Substitutions in an antibody Fv against a bacterial acyl-CoA transferase

The starting design is an antibody Fv that has no reliably predicted position on its target, a bacterial acyl-CoA transferase. All structures and binding effects here are model predictions, and experiments might show something different.

Target sequence: MPDSTREKALNALLALLETIDGVRAERNEPETETIPSGGLVSLRDGDPGEPEMLLSPLTYEWQHVAEIMVQKQHVDARTRDRDMDVILQAIDIAIDADCTLGGAVDLARLGAPEIITEAVEGAATIKAIRLPVLLEYTTTTPLG

Starting design: VH: EVTLKESGPALVKPTQTLTLTCTFSGFSLSTDGVQVGWIRQPPGKALEWLANIFLEELKSYNPSLKNRLTISKDTSKNQVVLTMTNMDPVDTATYYCARGLFTYIDVWGQGTMVTVSS VL: DIQMTQSPSSLSASVGDRVTITCLASEDIYNRLAWYQQKPGKAPKLLIYAASNLESGVPSRFSGSGSGTDYTLTISSLQPEDFATYYCQQGAHKSWTFGGGTKVEIK

The two are predicted to dock like this:
Amino acid sequence: MPDSTREKALNALLALLETIDGVRAERNEPETETIPSGGLVSLRDGDPGEPEMLLSPLTYEWQHVAEIMVQKQHVDARTRDRDMDVILQAIDIAIDADCTLGGAVDLARLGAPEIITEAVEGAATIKAIRLPVLLEYTTTTPLG
Amino acid sequence: EVTLKESGPALVKPTQTLTLTCTFSGFSLSTDGVQVGWIRQPPGKALEWLANIFLEELKSYNPSLKNRLTISKDTSKNQVVLTMTNMDPVDTATYYCARGLFTYIDVWGQGTMVTVSS
Amino acid sequence: DIQMTQSPSSLSASVGDRVTITCLASEDIYNRLAWYQQKPGKAPKLLIYAASNLESGVPSRFSGSGSGTDYTLTISSLQPEDFATYYCQQGAHKSWTFGGGTKVEIK
């Protein structure tokens, strides 16, 4: 059974995140109680949106916003913040170097990062940042 | 203008620990968005990846060798260091330092031959 | 843990011949395939990255193609300086692997 274009795009994005050394990358997994020491990069399918329909030939162009959640935990806040910045830089570099995700999409690019929550209590604090990823791809079906 | 040069012992006895240093110039690990890694090649055999480092916290190791390898960097000296424990004659190879991105290598060092024998 | 099967292990060809070398991956590698040339006594040199992108300074007679699991390096008109061993390398996952190499002999 061949995957849909949407499924291929999301799996190609996951595979790209998996190229980044030292972090754990996963897609649509249940929330974990333990953040790996190197950090956790979680991909969510996000919102495919409404496609633009073209008629010569009949095609559907998508502006699909996927979501990457980056989580880093460390007892030292300065180290946590620095390590988080490194992970974000690595993701940006990886997408820039392969902005078609091995040909699975027409274009992938990062949106602006959003700080979700910084934990300020407890033995170890978790920093979480949401990165939207715009995936542009074209399909021959309206389901994407 | 981008260069990497490997240095270390040419001869190591079995069970000893090998320490190799890669000294590089023409780029910065902190600003140029590249990583440095190590690859080896036994005489007459294929290339084998050992380890990569992108900053001190983002490292990866060949799973078959991970218990024997440590990679680190010294930012003040533009150096990356590989340590490999419990050397054996089968580890005789040319060891290369290399620069690249997460999926490929764009610049190789000249390589250094390490022989493991008693 | 991706297996890379490179073929042939060696070949002989005349100057001017078209030469093809193949690499098969055990699973989809999303075009994250590189080709390297290694001459005797020298370090490898990058030829192709991302399956089909020619590295700066590499002659246009070299080209890469393929997708999914099947990838090919082509030398359109073999030159005497192309005597070398060629390696493919997958970079789709954290555990990089190289193909076994293809030795190209001229004549």
């Amino acid at each position: 059974m061949p995957d849909s274009t949407r499924e291929k795009a999301l799996n190609a994005l996951l595979a790209l995140l998996e190229t980044i050394d030292g972090v754990r990358a996963e897609r649509n997994e249940p929330e974990t109680e333990t953040i790996p020491s190197g950090g956790l990069v979680s991909l969510r399918d996000g919102d495919p949106g409404e496609p633009e329909m073209l008629l010569s030939p009949l095609t559907y162009e998508w502006q699909h916003v996927a979501e990457i959640m980056v989580q880093k935990q460390h007892v030292d806040a300065r180290t946590r913040d620095r390590d988080m910045d490194v992970i974000l830089q690595a993701i940006d570099i990886a997408i820039d170097a392969d902005c078609t995700l091995g040909g699975a999409v027409d274009l992938a690019r990062l949106g602006a990062p959003e700080i979700i929550t910084e934990a300020v209590e407890g033995a170890a604090t978790i920093k979480a940042i949401r990165l939207p990823v715009l995936l542009e791809y074209t399909t021959t079906t309206p389901l994407g | 203008e981008v260069t990497l040069k490997e240095s270390g012992p040419a001869l190591v006895k079995p069970t000893q620990t090998l320490t190799l240093t890669c000294t590089f110039s023409g780029f910065s690990l902190s600003t140029d968005g590249v990583q440095v890694g190590w690859i080896r090649q036994p005489p007459g055999k294929a290339l084998e990846w050992l380890a990569n480092i992108f900053l001190e916290e983002l490292k990866s190791y060949n799973p078959s060798l991970k218990n024997r390898l440590t990679i680190s960097k010294d930012t003040s000296k533009n150096q990356v260091v590989l340590t490999m424990t419990n050397m054996d004659p089968v580890d005789t190879a040319t060891y290369y330092c290399a620069r690249g991105l997460f999926t490929y290598i764009d610049v190789w060092g000249q390589g250094t031959m390490v022989t493991v024998s008693s | 843990d991706i297996q890379m099967t490179q073929s042939p292990s060696s070949l002989s060809a005349s100057v001017g011949d078209r030469v093809t070398i193949t690499c098969l991956a055990s699973e989809d590698i999303y075009n994250r395939l590189a080709w390297y040339q290694q001459k005797p006594g020298k370090a490898p040199k990058l030829l192709i990255y991302a399956a089909s992108n020619l590295e700066s300074g590499v002659p246009s007679r070299f080209s890469g193609s393929g997708s999914g699991t099947d990838y090919t390096l082509t030398i359109s008109s073999l030159q005497p300086e192309d005597f070398a061993t060629y390696y493919c390398q997958q970079g789709a996952h954290k555990s990089w692997t190289f193909g076994g190499g293809t030795k190209v002999e001229i004549k």

Binder residues are marked VH or VL, and numbering runs sequentially along each chain. Each variant is compared with the parent, the best design so far.

1. Problem: VL N31, in CDR-L1, has no contacts that can be assigned in the starting design. What follows from N to D at position 31? Solution: The variant is disfavored by the calculation, and the parent stays. The substitution adds a negative charge with little change in shape, but the Fv's placement remains uncertain, so contacts cannot explain the result.

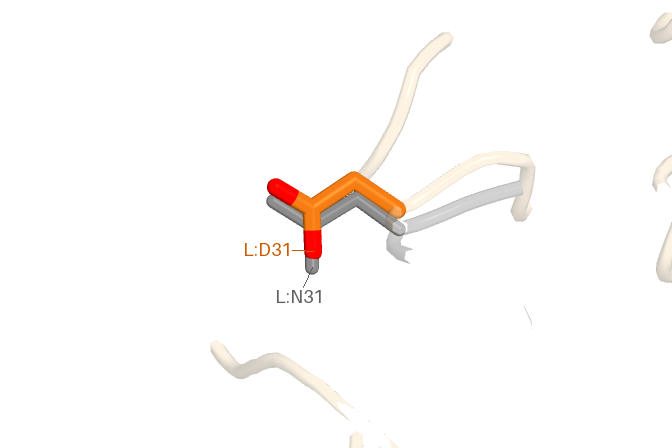
VL N to D at position 31, overlaid with the old side chain gray and the new one orange; target residues, blue in other close-ups, are too distant to be drawn. Throughout, dashed lines are the polar contacts of just the one model drawn; the discussion ignores those that don't recur across predictions.

2. Problem: VH F102, in CDR-H3, likewise has no assignable partner. How does F to L at position 102 fare? Solution: The calculation favors this variant, which becomes the parent. The Fv now takes a defined position, with VH L102 against target helix residue A94. The smaller, more flexible leucine probably fits this nonpolar spot better than an aromatic ring.

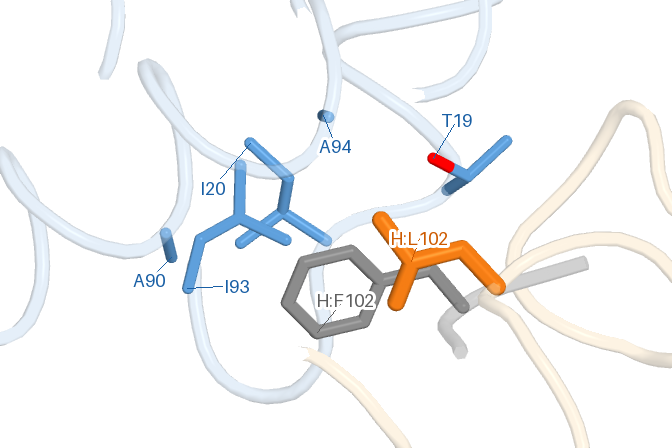
VH F to L at position 102, with target T19, I20, A90, I93 and A94.

3. Problem: VH S60, in CDR-H2, rests against target loop residue D21 and hydrogen-bonds to it. What is the effect of S to N at position 60? Solution: It is strongly disfavored, so serine stays. The model no longer places the Fv reliably. Asparagine can also donate hydrogen bonds, but its larger amide may not fit where the short hydroxyl does.

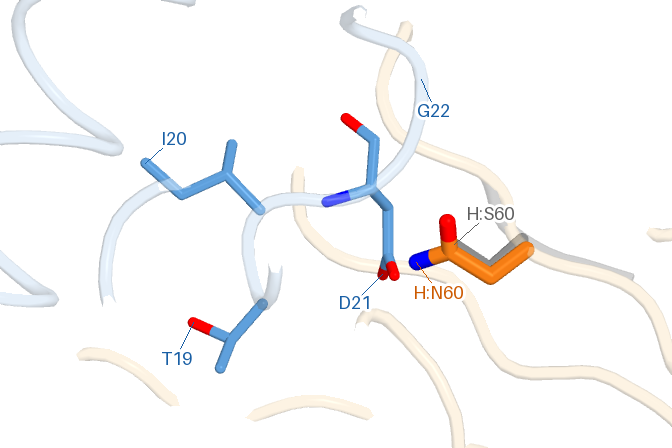
VH S to N at position 60, on the parent's pose, with target T19 through G22.

4. Problem: In CDR-H2, VH L55 lies against target V86, A90 and I93, while VH K59 hydrogen-bonds to target G22, backbone to backbone. What happens with L to W at position 55 plus K to N at position 59? Solution: The pair is heavily disfavored by the calculation and is dropped. No dependable complex emerges. Tryptophan may crowd the helix, or asparagine may alter the local backbone, but their effects cannot be separated.

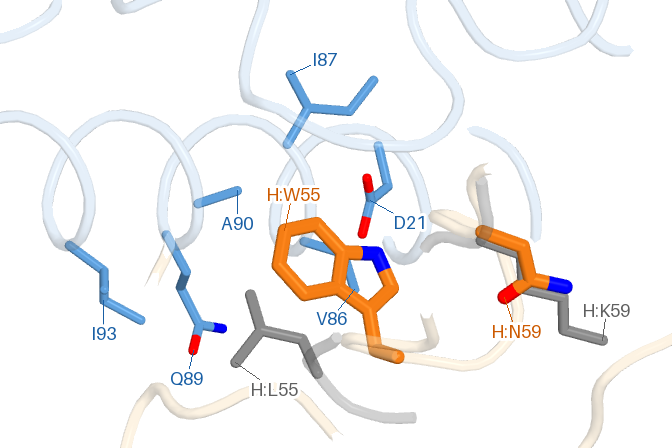
VH L to W at position 55 and K to N at position 59, on the parent's pose, with target D21, V86, A90 and I93.

5. Problem: VH L58, in CDR-H2, touches both target D21 in the loop and target V86 in the helix. How does L to Q at position 58 compare? Solution: The calculation strongly disfavors it, and leucine is kept. The binding arrangement becomes uncertain. A polar amide probably pays a price for leaving water and makes a poor partner for valine.

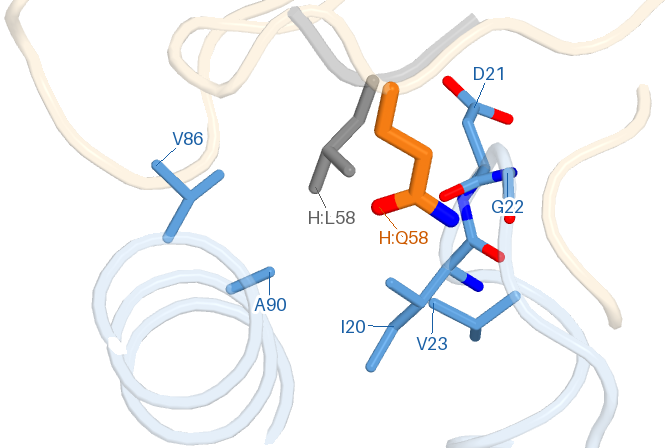
VH L to Q at position 58, on the parent's pose, with target D21, V23, V86 and A90.

6. Problem: VH L55 covers target V86, A90 and I93, and nearby VH E57 forms a salt bridge with target R82. What comes of L to Y at position 55 with E to R at position 57? Solution: This variant is disfavored by a wide margin, and neither substitution is kept. Its contacts cannot be read with confidence. Tyrosine may be too bulky, and arginine may repel target R82; either or both could be responsible.

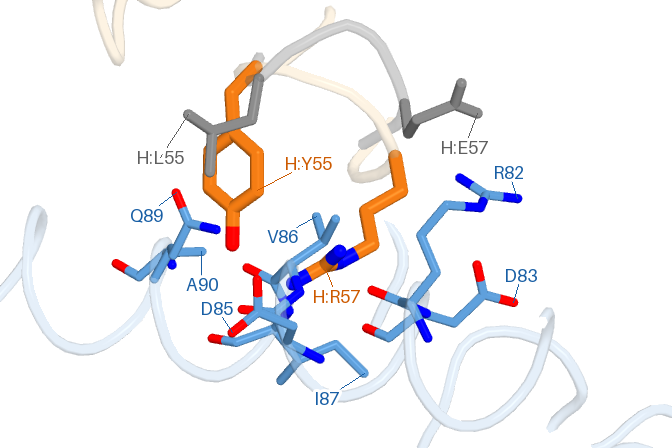
VH L to Y at position 55 and E to R at position 57, on the parent's pose, with target R82, V86, Q89 and A90.

7. Problem: VL G91, in CDR-L3, only grazes target T19. What does G to N at position 91 do? Solution: The substitution is strongly disfavored, so glycine remains. The Fv loses its defined placement. So slight a contact does not explain this, though the loop may need glycine's small size or unusual backbone freedom.

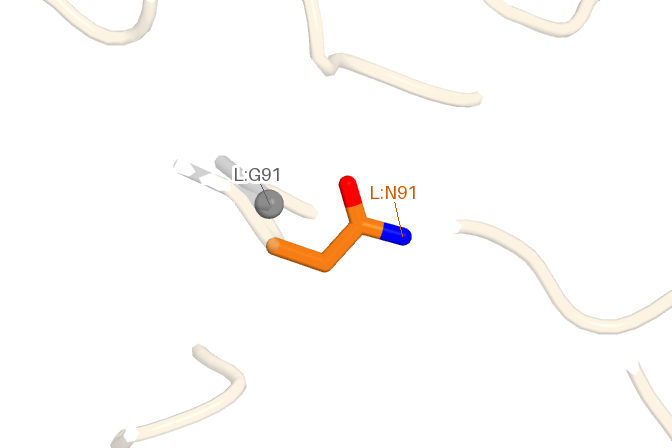
VL G to N at position 91, with no target residue near enough to be drawn.

8. Problem: VH F54, in CDR-H2, sits against target A90 and I93. How is F to I at position 54 judged? Solution: The calculation disfavors it sharply, leaving the parent unchanged. No trustworthy interface is predicted. Isoleucine is still hydrophobic, which suggests that the ring's reach and flat shape matter here.

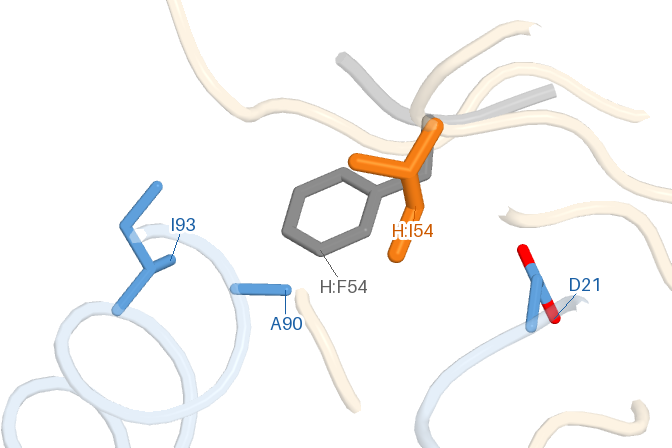
VH F to I at position 54, on the parent's pose, with target D21, A90 and I93.

9. Problem: VH E57 has its salt bridge with target R82, and VL H93, in CDR-L3, hydrogen-bonds to target E18. What results from E to Q at position 57 in VH plus H to G at position 93 in VL? Solution: The pair is favored by the calculation and carried forward. VH Q57 has no lasting target contact, and VL G93 just brushes target E18 and T19. Elsewhere, VH Q35 gains a hydrogen bond to target D21, VH F54 reaches that same aspartate, and VH L102 meets target I93. Giving up the old polar contacts may let the Fv settle better, though neither substitution can be credited alone.

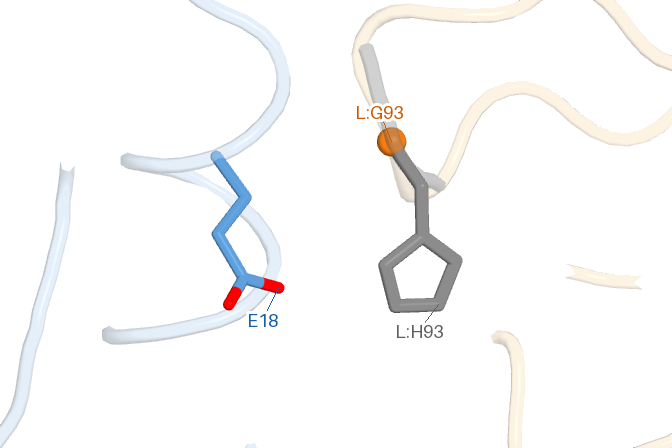
VL H to G at position 93, with target E18.

10. Problem: VH F54 now contacts target D21, A90 and I93, and VH L102 contacts target I93 and A94. What about F to L at position 54 with L to I at position 102? Solution: Strongly disfavored by the calculation, the pair is set aside. The Fv has no clear seat on the target. Losing the ring may be the cause, as in variant 8, but isoleucine's branching near the backbone could also contribute.

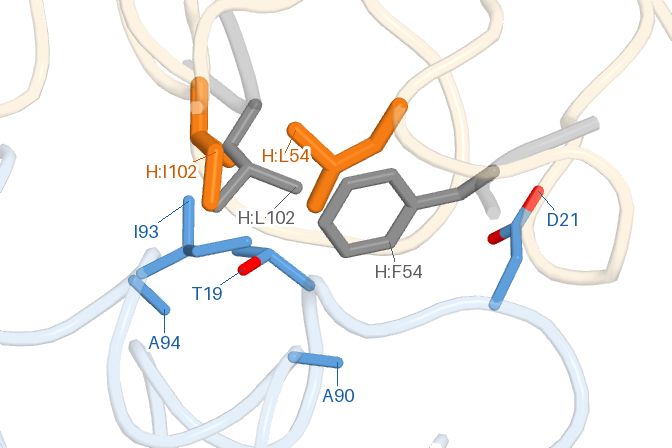
VH F to L at position 54 and L to I at position 102, with target T19, D21, A90, I93 and A94.

11. Problem: VH L58 lies against target D21 and V86. How does L to K at position 58 turn out? Solution: It is heavily disfavored, and the parent stands. The predicted placement is unreliable. Lysine could in principle pair with the aspartate, but burying a charge beside valine probably costs more than it returns.

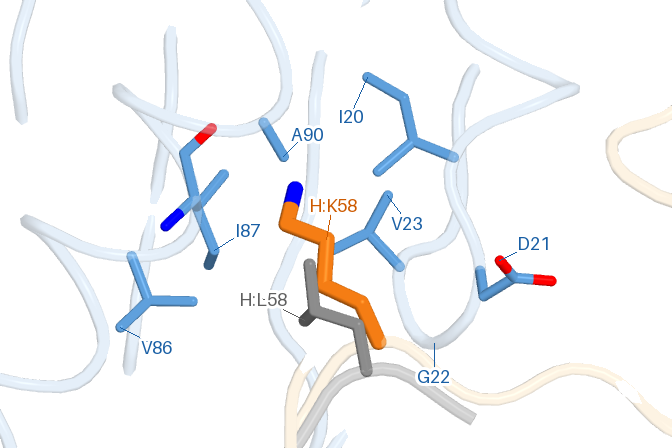
VH L to K at position 58, on the parent's pose, with target D21, V23, V86 and A90.

12. Problem: The ring of VH F54 spans target D21, A90 and I93. What follows from F to P at position 54? Solution: The calculation strongly disfavors proline, so phenylalanine stays. No well-defined complex remains. Proline lacks the ring's reach and restricts the backbone, so it may both remove packing and distort CDR-H2.

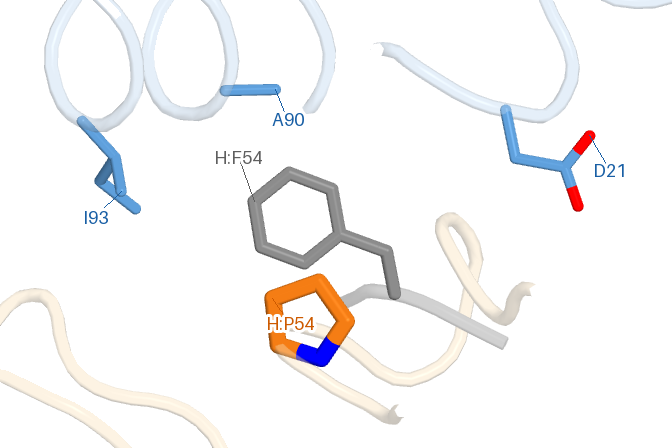
VH F to P at position 54, with target D21, A90 and I93.

13. Problem: VH Q35, in CDR-H1, hydrogen-bonds to target D21. What is the effect of Q to R at position 35? Solution: This variant is favored and becomes the parent. VH R35 forms a salt bridge with target D21 and a hydrogen bond to the backbone of target T19, while VH L102 loses touch with target I93. The long, positive side chain appears to suit the acidic loop well enough to outweigh that loss.

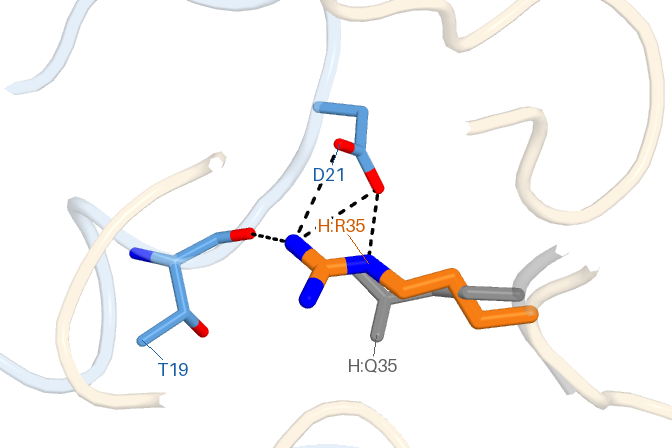
VH Q to R at position 35, with target T19 and D21.

14. Problem: VH L58 still meets target D21 and V86. How does L to F at position 58 fare? Solution: The calculation disfavors it by a large margin, and leucine is retained. The Fv cannot be positioned with confidence. Taken with the glutamine and lysine variants, this suggests a need for leucine's size and shape as well as its nonpolar character.

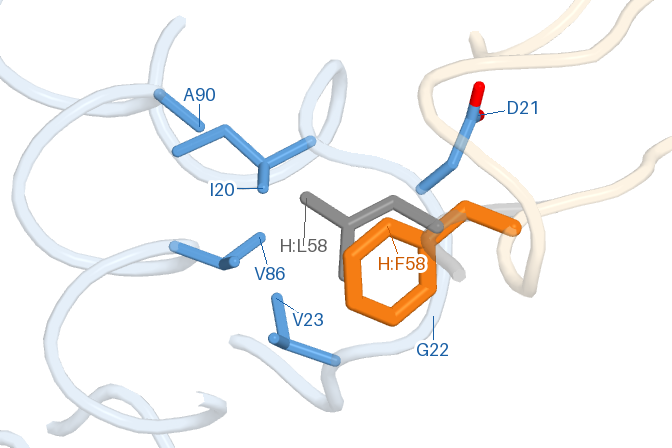
VH L to F at position 58, with target D21, V23, V86 and A90.

15. Problem: VH L58 touches target D21 and V86, and the backbone of VH K59 pairs with that of target G22. What happens with L to F at position 58 plus K to T at position 59? Solution: The combination is strongly disfavored and is not kept. Its interface is uncertain. Phenylalanine alone is enough for such a result in variant 14; threonine does not rescue it, and its own effect is unknown.

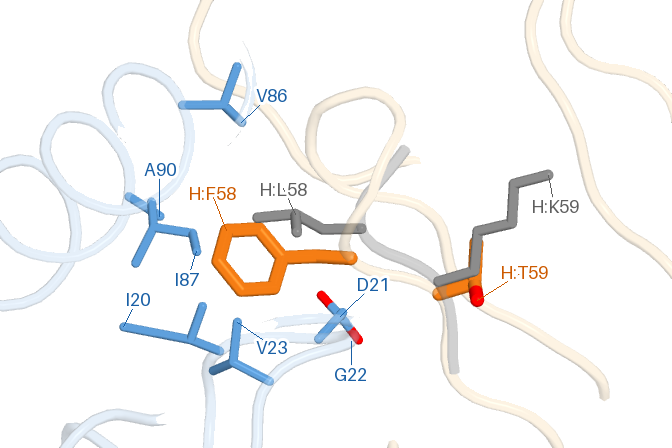
VH L to F at position 58 and K to T at position 59, on the parent's pose, with target D21, G22, V86 and A90.

The best design of the series is variant 13, which the calculation strongly favors over the start, with moderate confidence in its interface. In VH it carries Q to R at position 35, E to Q at position 57 and F to L at position 102, and in VL, H to G at position 93.

Final design: VH: EVTLKESGPALVKPTQTLTLTCTFSGFSLSTDGVRVGWIRQPPGKALEWLANIFLEQLKSYNPSLKNRLTISKDTSKNQVVLTMTNMDPVDTATYYCARGLLTYIDVWGQGTMVTVSS VL: DIQMTQSPSSLSASVGDRVTITCLASEDIYNRLAWYQQKPGKAPKLLIYAASNLESGVPSRFSGSGSGTDYTLTISSLQPEDFATYYCQQGAGKSWTFGGGTKVEIK

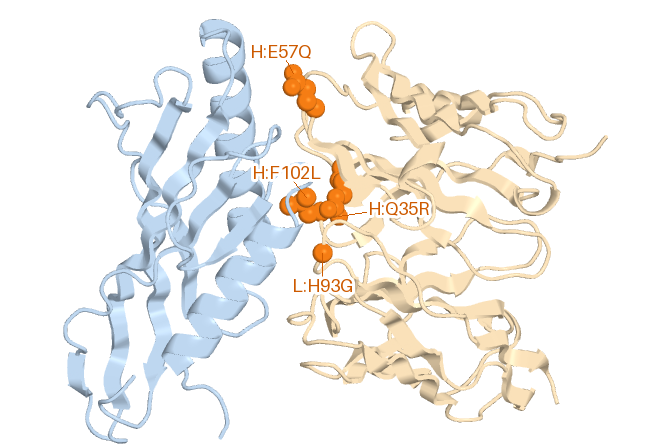
The whole final complex, with the target pale blue, the binder pale orange and side chains that differ from the start as orange spheres.

The predictions favor a binder that combines closely fitted nonpolar side chains on the target helix with polar partners for the loop around target D21. On the helix, aromatic VH F54 and the leucines VH L55, L58 and L102 together cover target V86, A90, I93 and A94. At the loop, positive VH R35 and small, hydroxyl-bearing VH S60 engage target D21, the VH K59 backbone pairs with target G22, and VL K94 hydrogen-bonds to the backbone of target E18, I20 and V23. CDR-L1 extends the interface: VL Y30 lies on target N11, A12 and A15, VL N31 hydrogen-bonds to the backbone of target G102, and VL R32 forms a salt bridge with target D98.

The predictions argue against removing the ring at VH 54, putting a polar, charged or aromatic residue at VH 58, and enlarging VH S60 or VL G91. Large aromatics at VH 55 are suspect, though seen only in paired substitutions. The polar links from VH 57 to target R82 and from VL 93 to target E18 appear dispensable when given up together.